Nanobody substitutions against a Bacteroidota AP2/ERF domain-containing protein

The target is an AP2/ERF domain-containing protein from Bacteroidota, possibly a single domain of it.

Target sequence: MEKKGRPATKPPTLKEGFYLEVRSKGSSTGVKIRRDTKAEMEFAVRQYEKSKTVTYLGEVKAGRWVDGKNAGKKT

Starting nanobody (VHH), numbered sequentially along the chain: QVQLQESGGGLVQAGGSLRLSCAASGSTLSFLTMGWYRQAPGKEREFVATILYGGGTNYADSVKGRFTISRDNAKNTVYLQMNSLKPEDTAVYYCAVAHFGSDYYSPDYPYWGQGTQVTVSS

A model of the two together, with the target as the first chain:
Amino acid sequence: MEKKGRPATKPPTLKEGFYLEVRSKGSSTGVKIRRDTKAEMEFAVRQYEKSKTVTYLGEVKAGRWVDGKNAGKKT
Amino acid sequence: QVQLQESGGGLVQAGGSLRLSCAASGSTLSFLTMGWYRQAPGKEREFVATILYGGGTNYADSVKGRFTISRDNAKNTVYLQMNSLKPEDTAVYYCAVAHFGSDYYSPDYPYWGQGTQVTVSS
């Protein structure tokens, strides 16, 4: 398909799933981590918190944050 | 809407023990950090103890060896076992919870309980 003259500029919505931020202590920047299931995210929290600063950003459903730090916001 | 309910406070003689409980409504992942703070009359609220989702703990120096924090993730409940109580432990004890899994000593938690009075008599 030719793309000439047709911009595809819709902002992406976040993929549904569970989101975590993992940051080294003393760092101002972190890495966002996504998992498909709550159980997988719970496992990730337990592993990362041993050595990292962990923040639960929330679960994304239908373009919205349903819990966590971002609860109630649109993605 | 998050609701926190503390229980287990009361009057106890020095050397005695109390166990505080605080149940939080919400999903288990919503509360990566749970903690206890206390405020005596005329003083600022001070940190007592925190516990991470996976069980990592941190304590104020003044309570180390005497107090033990624990949690039950299935119930979203945090506990504070207080042993060898001293009159200086007299305060209103507040539970606090956060979506953060880091060691937050700050009283800027997003959710706080109403408090339970602990009074230790000599």

All structures and binding outcomes here are computed predictions, not measurements.

1. H99F, in CDR3, gives a far poorer predicted binder than the starting design. The binder's His99 has no steady target contact at this stage, yet with phenylalanine there the model cannot place the nanobody reliably. The contacts do not explain the loss, and the starting design remains the running best.

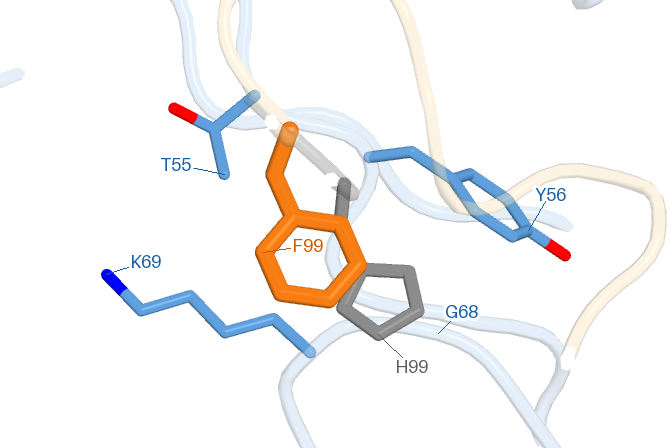
H99F near target Thr55, Tyr56, Gly68 and Lys69, with the old side chain gray, the new one orange and target residues blue. These views use one predicted model apiece and draw its polar contacts as dashes; a bond that most other predictions lack is treated as absent in the text.

2. Y104R, in CDR3, is predicted to improve binding and is carried forward. Neither side chain holds a steady target contact, so the benefit is probably indirect. The nanobody shifts: its Ser30 now lies against target Tyr56 and hydrogen-bonds to Asp67, which binder Thr28 also touches. In exchange, Thr28 loses its hydrogen bond to target Lys38, and binder Leu29 leaves Lys38 and Glu42.

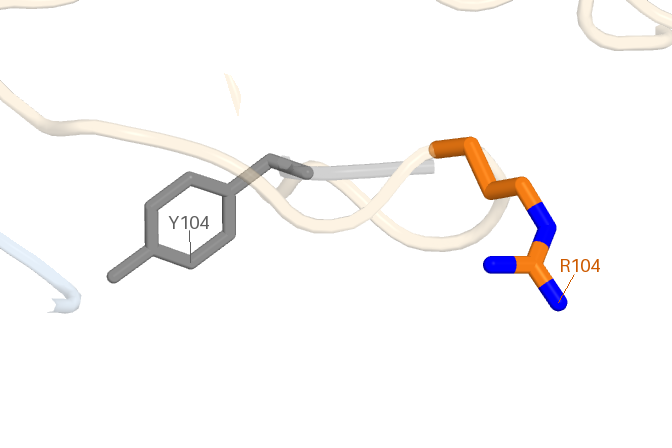
Y104R, with the old binder laid onto the new pose and no target residue close enough to draw.

3. With L29W in CDR1 and Y53M in CDR2, predicted affinity decreases sharply. Binder Tyr53 hydrogen-bonds to target Glu42 and covers Glu42, Val45 and Arg46 on a helix, whereas methionine reaches only Val45. Position 29 has no steady contact before or after, but CDR1 loses its hold on target Asp67. Either substitution could be responsible, and neither is kept.

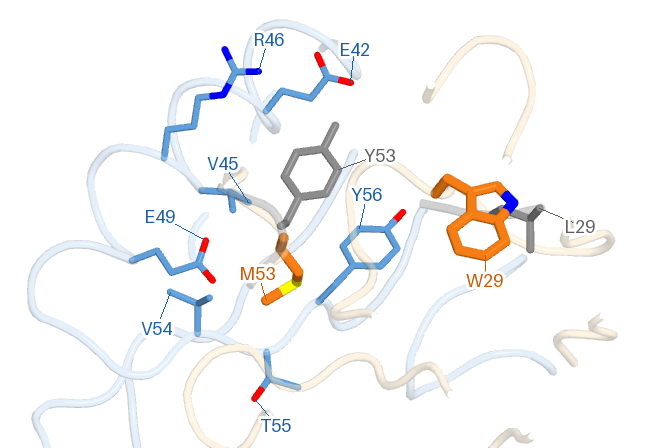
Y53M and L29W with target residues including Glu42, Val45, Arg46 and Tyr56.

4. Y53F with H99P leaves predicted affinity about the same, so the running best stands. Binder Phe53 covers the same helix residues as tyrosine without the hydrogen bond, suggesting that the hydroxyl is dispensable. In the running best, His99 pairs its backbone with target Tyr56 and touches Tyr56, Gly68 and Lys69. Proline, which has no backbone NH, loses these contacts, but binder Phe100 takes over the pairing and may compensate.

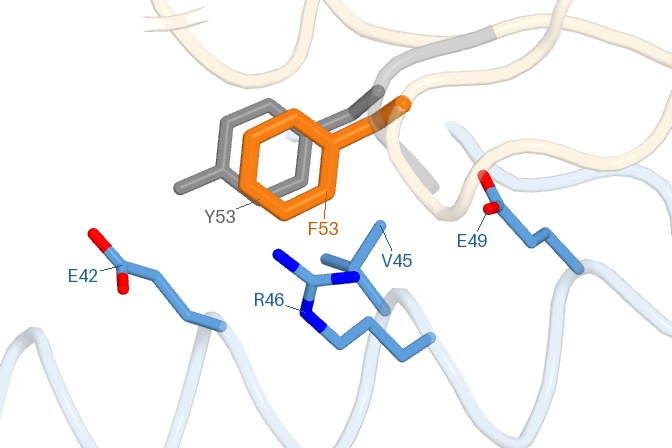
Y53F beside target Glu42, Val45, Arg46 and Glu49.

5. The CDR2 mutant carrying L52H and G55E is much less likely to bind, by the model, and is dropped. Binder Leu52 rests against target Glu49 and Gly55 grazes it, while the mutant has no dependable placement. A new carboxylate near Glu49 could be repelled, or histidine could fit less well than leucine.

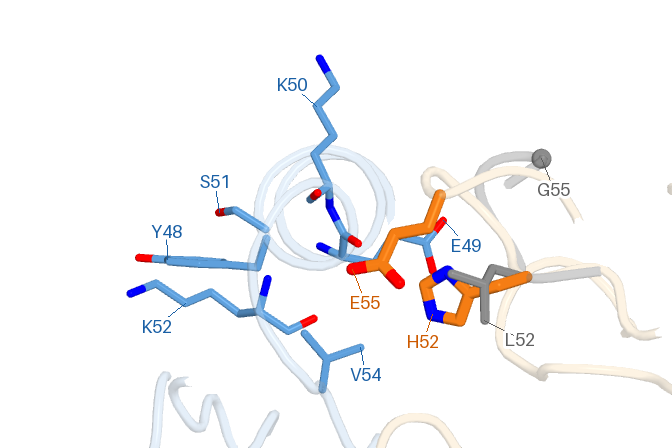
L52H and G55E laid onto the earlier pose, near target Tyr48, Glu49, Lys50 and Lys52.

6. For S30G in CDR1 with G101S in CDR3, the predicted effect is strongly negative. Binder Gly30 loses serine's hydrogen bond to target Asp67 and only brushes Asp67 and Tyr56. Binder Ser101 makes slight contact with target Val54, where glycine had a backbone hydrogen bond. Loosening both loops at once may explain the loss, and the pair is not kept.

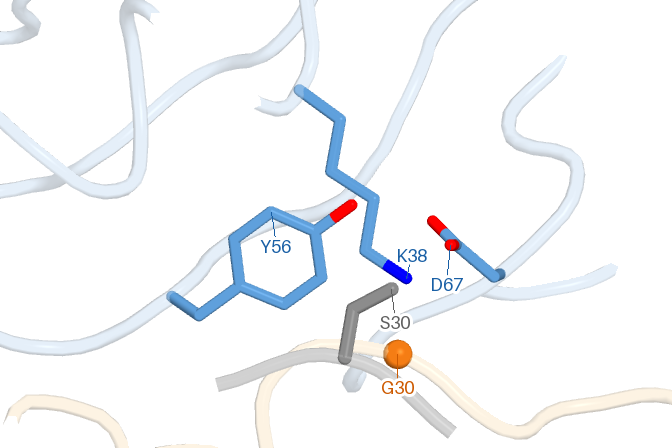
S30G with target Lys38, Tyr56 and Asp67.

7. F31L, in CDR1, is predicted to impair binding severely. Binder Phe31 sits against target Met41, Glu42, Val45 and Tyr56, where helix and strand meet. With leucine, the model finds no convincing complex. The smaller side chain probably cannot fill this largely nonpolar patch as the ring does, and Phe31 stays.

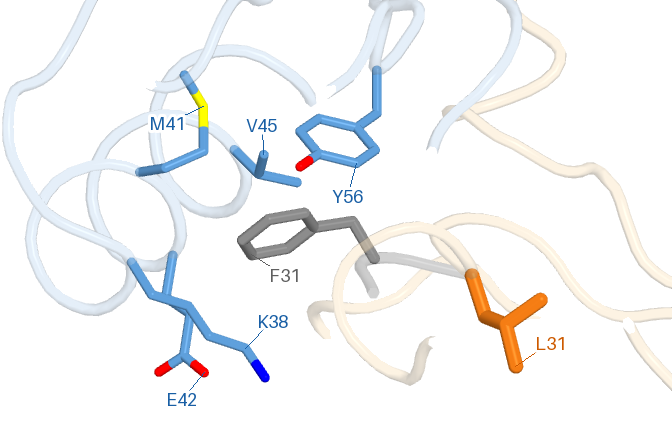
F31L laid onto the earlier pose, among target Lys38, Met41, Glu42, Val45 and Tyr56.

8. L52Y with Y53L makes a far poorer predicted binder and is set aside. The substitutions swap neighboring CDR2 side chains: the leucine against target Glu49 and the tyrosine over Glu42, Val45 and Arg46. No reliable arrangement emerges. Extra bulk at 52 or reduced coverage at 53 could matter, but this mutant does not separate them.

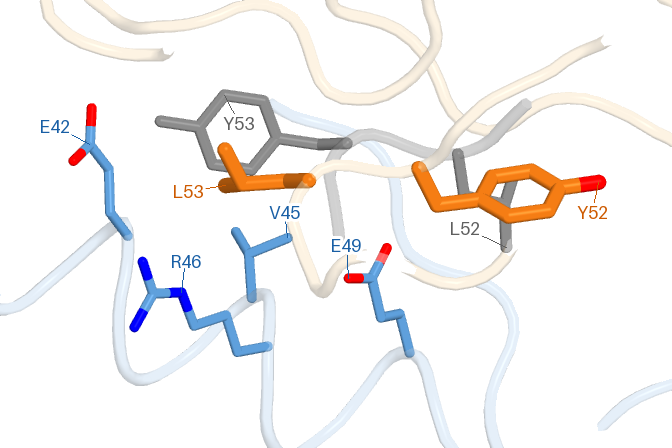
Y53L and L52Y beside target Glu42, Val45, Arg46 and Glu49.

9. S30I with G54D greatly decreases predicted affinity, leaving the running best unchanged. Binder Ser30 hydrogen-bonds to target Asp67, and the backbone of binder Gly54 to Glu49. Isoleucine lacks serine's hydroxyl, and aspartate would bring negative charge close to Glu49. Both are plausible causes, though the mutant's placement is too uncertain to tell.

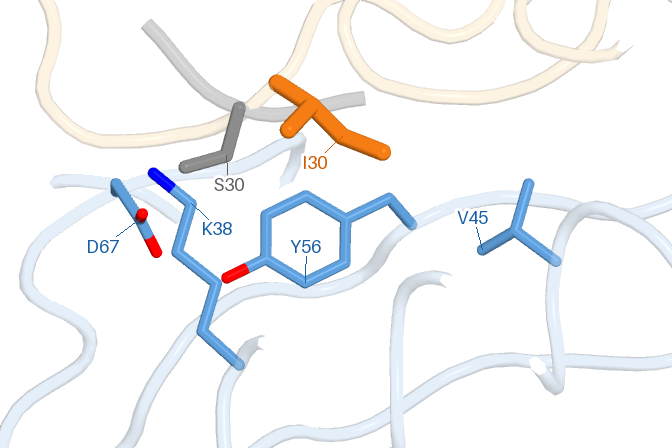
S30I laid onto the earlier pose, with target Lys38, Val45, Tyr56 and Asp67.

10. Y53R has a strongly negative predicted effect and is not kept. Target Glu42 and Glu49 might seem to invite a positive charge, but the model cannot settle on a complex. The binder's tyrosine also covers target Val45 and Arg46, so this spot probably favors a nonpolar surface over a flexible, charged side chain.

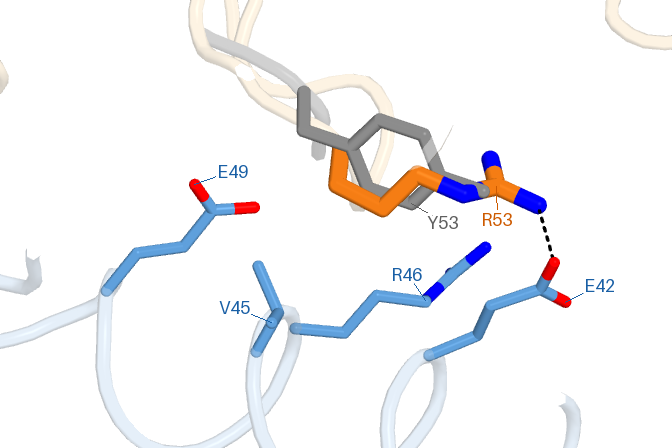
Y53R near target Glu42, Val45, Arg46 and Glu49.

11. S30G with F100T yields a better predicted binder, which becomes the running best. In CDR3, Phe100 merely leans on target Thr55, while Thr100 hydrogen-bonds to it, a good match for a small polar residue on a strand. Binder Gly30 gives up the bond to target Asp67 and only skims Tyr56. The new hydrogen bond is a plausible source of the gain, but neither substitution is tested alone.

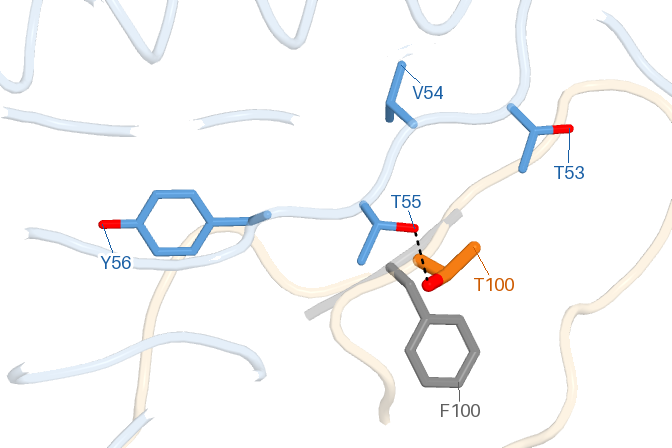
F100T alongside target Thr53, Val54, Thr55 and Tyr56.

12. Y53K makes the nanobody much less likely to bind, by the model. Binder Tyr53 now lies against target Glu42 and Val45 without a hydrogen bond, and the lysine mutant cannot be placed with confidence. As with arginine, a charged tip seems a poor replacement for that packing. Tyrosine is retained.

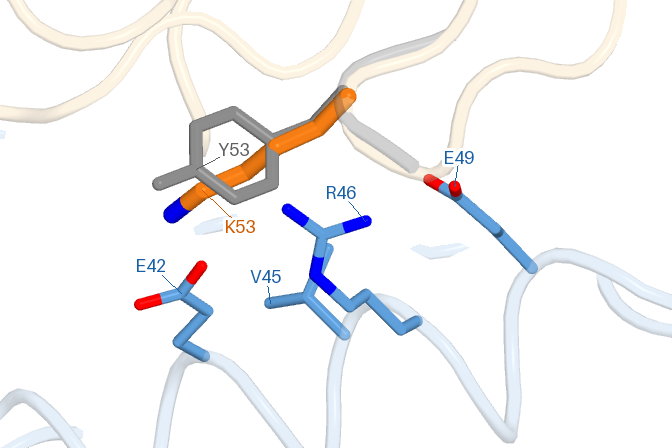
Y53K laid onto the earlier pose, near target Glu42, Val45, Arg46 and Glu49.

13. D103W, in CDR3, has a roughly neutral predicted effect and is not adopted. Binder Asp103 forms a salt bridge with target Lys25 and touches Lys50. Tryptophan gives up the charge pair and lies against Lys50 and Ser51, so added packing may offset the lost attraction.

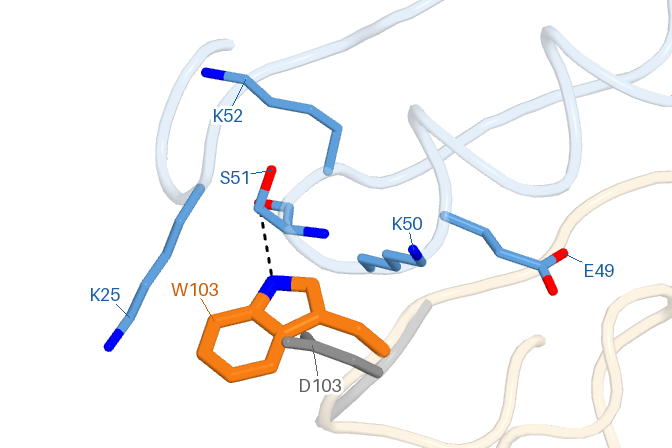
D103W with target residues including Lys25, Lys50 and Ser51.

14. G30Q with R104G is predicted to impair binding greatly, and both are dropped. Binder Gln30 restores a hydrogen bond to target Asp67, while Gly104 loses the contact that Arg104 now makes with target Lys25. Glycine may also make CDR3 more flexible. Whichever substitution is responsible, a bond to Asp67 is not enough to rescue the pair.

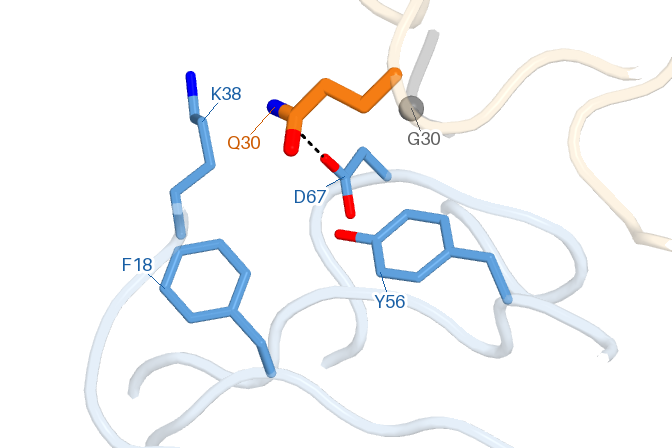
G30Q with target Phe18, Lys38, Tyr56 and Asp67.

15. With Y53F alone, predicted affinity is essentially unchanged, and the running best stands. Binder Phe53 keeps tyrosine's contacts with target Glu42 and Val45 and adds Arg46. This mutant isolates the hydroxyl and supports the inference that the position works mainly through packing.

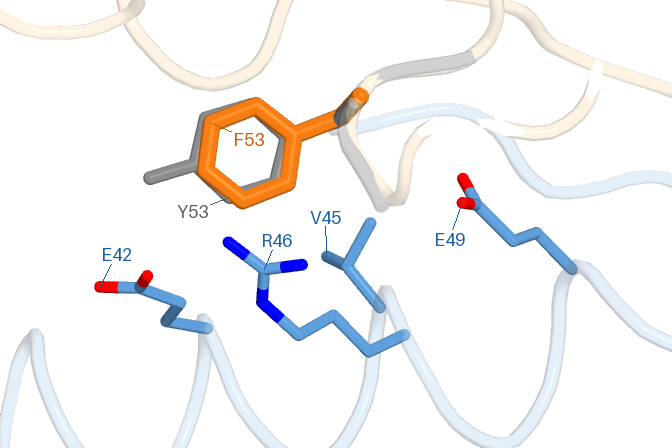
Y53F against target Glu42, Val45, Arg46 and Glu49.

16. S27I in CDR1 with Y53D produces a much poorer predicted binder, which is discarded. Binder Ser27 only grazes target Val66 and Asp67, whereas Tyr53 sits on Glu42 and Val45. The mutant has no trustworthy pose. A short, acidic side chain would cover Val45 poorly and could repel Glu42, although S27I may contribute too.

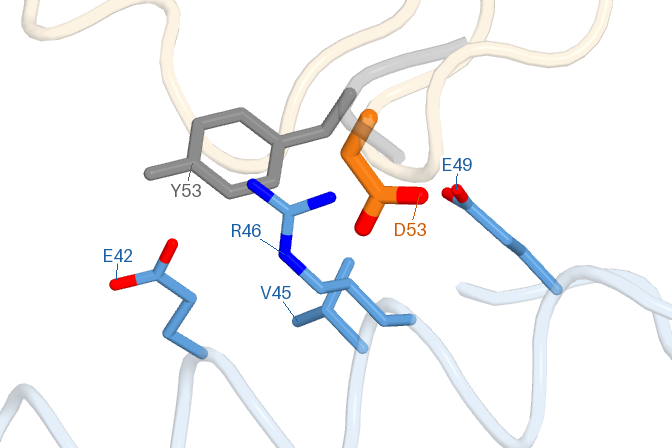
Y53D laid onto the earlier pose, beside target Glu42, Val45, Arg46 and Glu49.

17. For T28S in CDR1 with H99P, predicted affinity decreases steeply, and neither is kept. The nanobody shifts, and its residue 28 moves from target Ala71 to Asp67. Proline again loses the backbone pairing with target Tyr56, which passes to binder residue 100. This time the hydrogen bonds from binder Thr100 to target Thr55 and from binder Gly101 to target Val54 also disappear. That wider disruption may explain the contrast with mutant 4, though a role for T28S is not excluded.

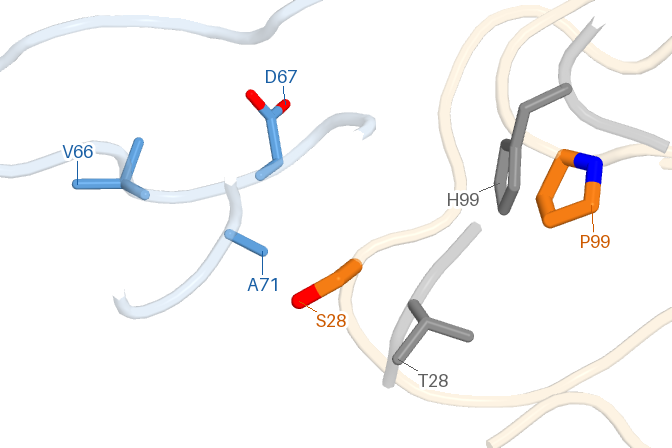
H99P and T28S, with the old binder laid onto the new pose, and target Val66, Asp67 and Ala71.

18. Y53L with G101S is predicted to improve binding, and both are carried forward. Binder Leu53 preserves the packing against target Glu42 and Val45. Binder Ser101 keeps the backbone pairing with target Val54, rests against it and adds a side-chain hydrogen bond to its backbone. Elsewhere, binder Leu29 gains target Phe18 and Met41, and binder His99 regains packing against Tyr56. Neither substitution can take sole credit, and each appears in a far poorer predicted binder (mutants 8 and 6), so the surrounding sequence seems to matter.

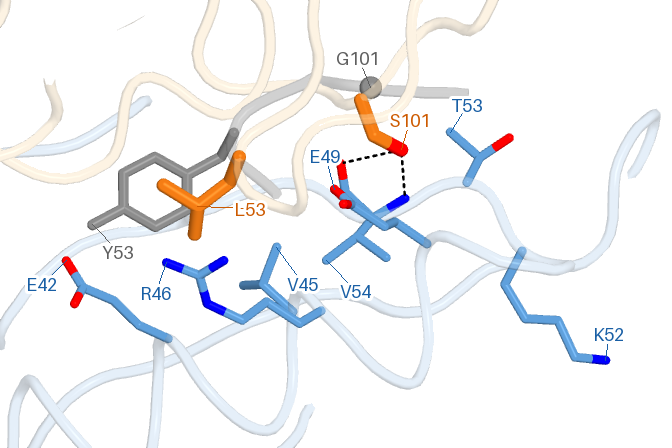
Y53L and G101S with target residues including Glu42, Val45, Thr53 and Val54.

The overall best design is mutant 18, which carries S30G, Y53L, F100T, G101S and Y104R. It is a far better predicted binder than the starting design, and its interface is modelled with confidence.

Final sequence: QVQLQESGGGLVQAGGSLRLSCAASGSTLGFLTMGWYRQAPGKEREFVATILLGGGTNYADSVKGRFTISRDNAKNTVYLQMNSLKPEDTAVYYCAVAHTSSDRYSPDYPYWGQGTQVTVSS

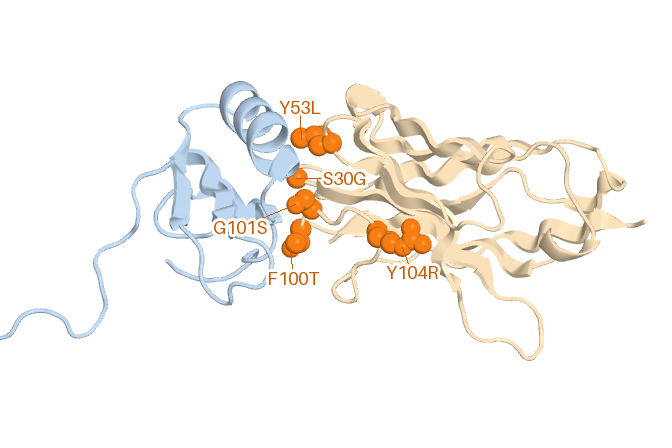
The whole final complex, with the target pale blue, the binder pale orange and side chains that differ from the start as orange spheres.

The predictions favor a binder whose CDR3 runs along the target strand from Val54 to Tyr56. Binder His99 pairs its backbone with Tyr56 and touches target Gly68 and Lys69. Small hydroxyl side chains suit the next positions, with binder Thr100 bonding to Thr55 and Ser101 to the backbone of Val54. Arginine is favored over tyrosine at binder position 104, probably for an indirect reason.

On the target helix, the predictions favor nonpolar packing despite the many charges nearby. Binder position 53 accepts tyrosine, phenylalanine or, alongside Ser101, leucine over target Glu42 and Val45, while binder Leu52 and the Gly54 backbone hold Glu49. CDR1 spans helix and strand with hydrophobic side chains: Leu29 meets target Phe18, Lys38, Met41 and Tyr56, and Leu32 meets target Val45 and Val54 to Tyr56. Binder Phe31 is not among the main final contacts, but replacing it with leucine is costly in an earlier pose.

The predictions argue against charge at binder position 53, phenylalanine at 99 and changes that disturb the CDR3 strand pairing. Acidic residues at 54 or 55 and rings at 52 also look unfavorable near target Glu49, although that evidence comes only from paired substitutions.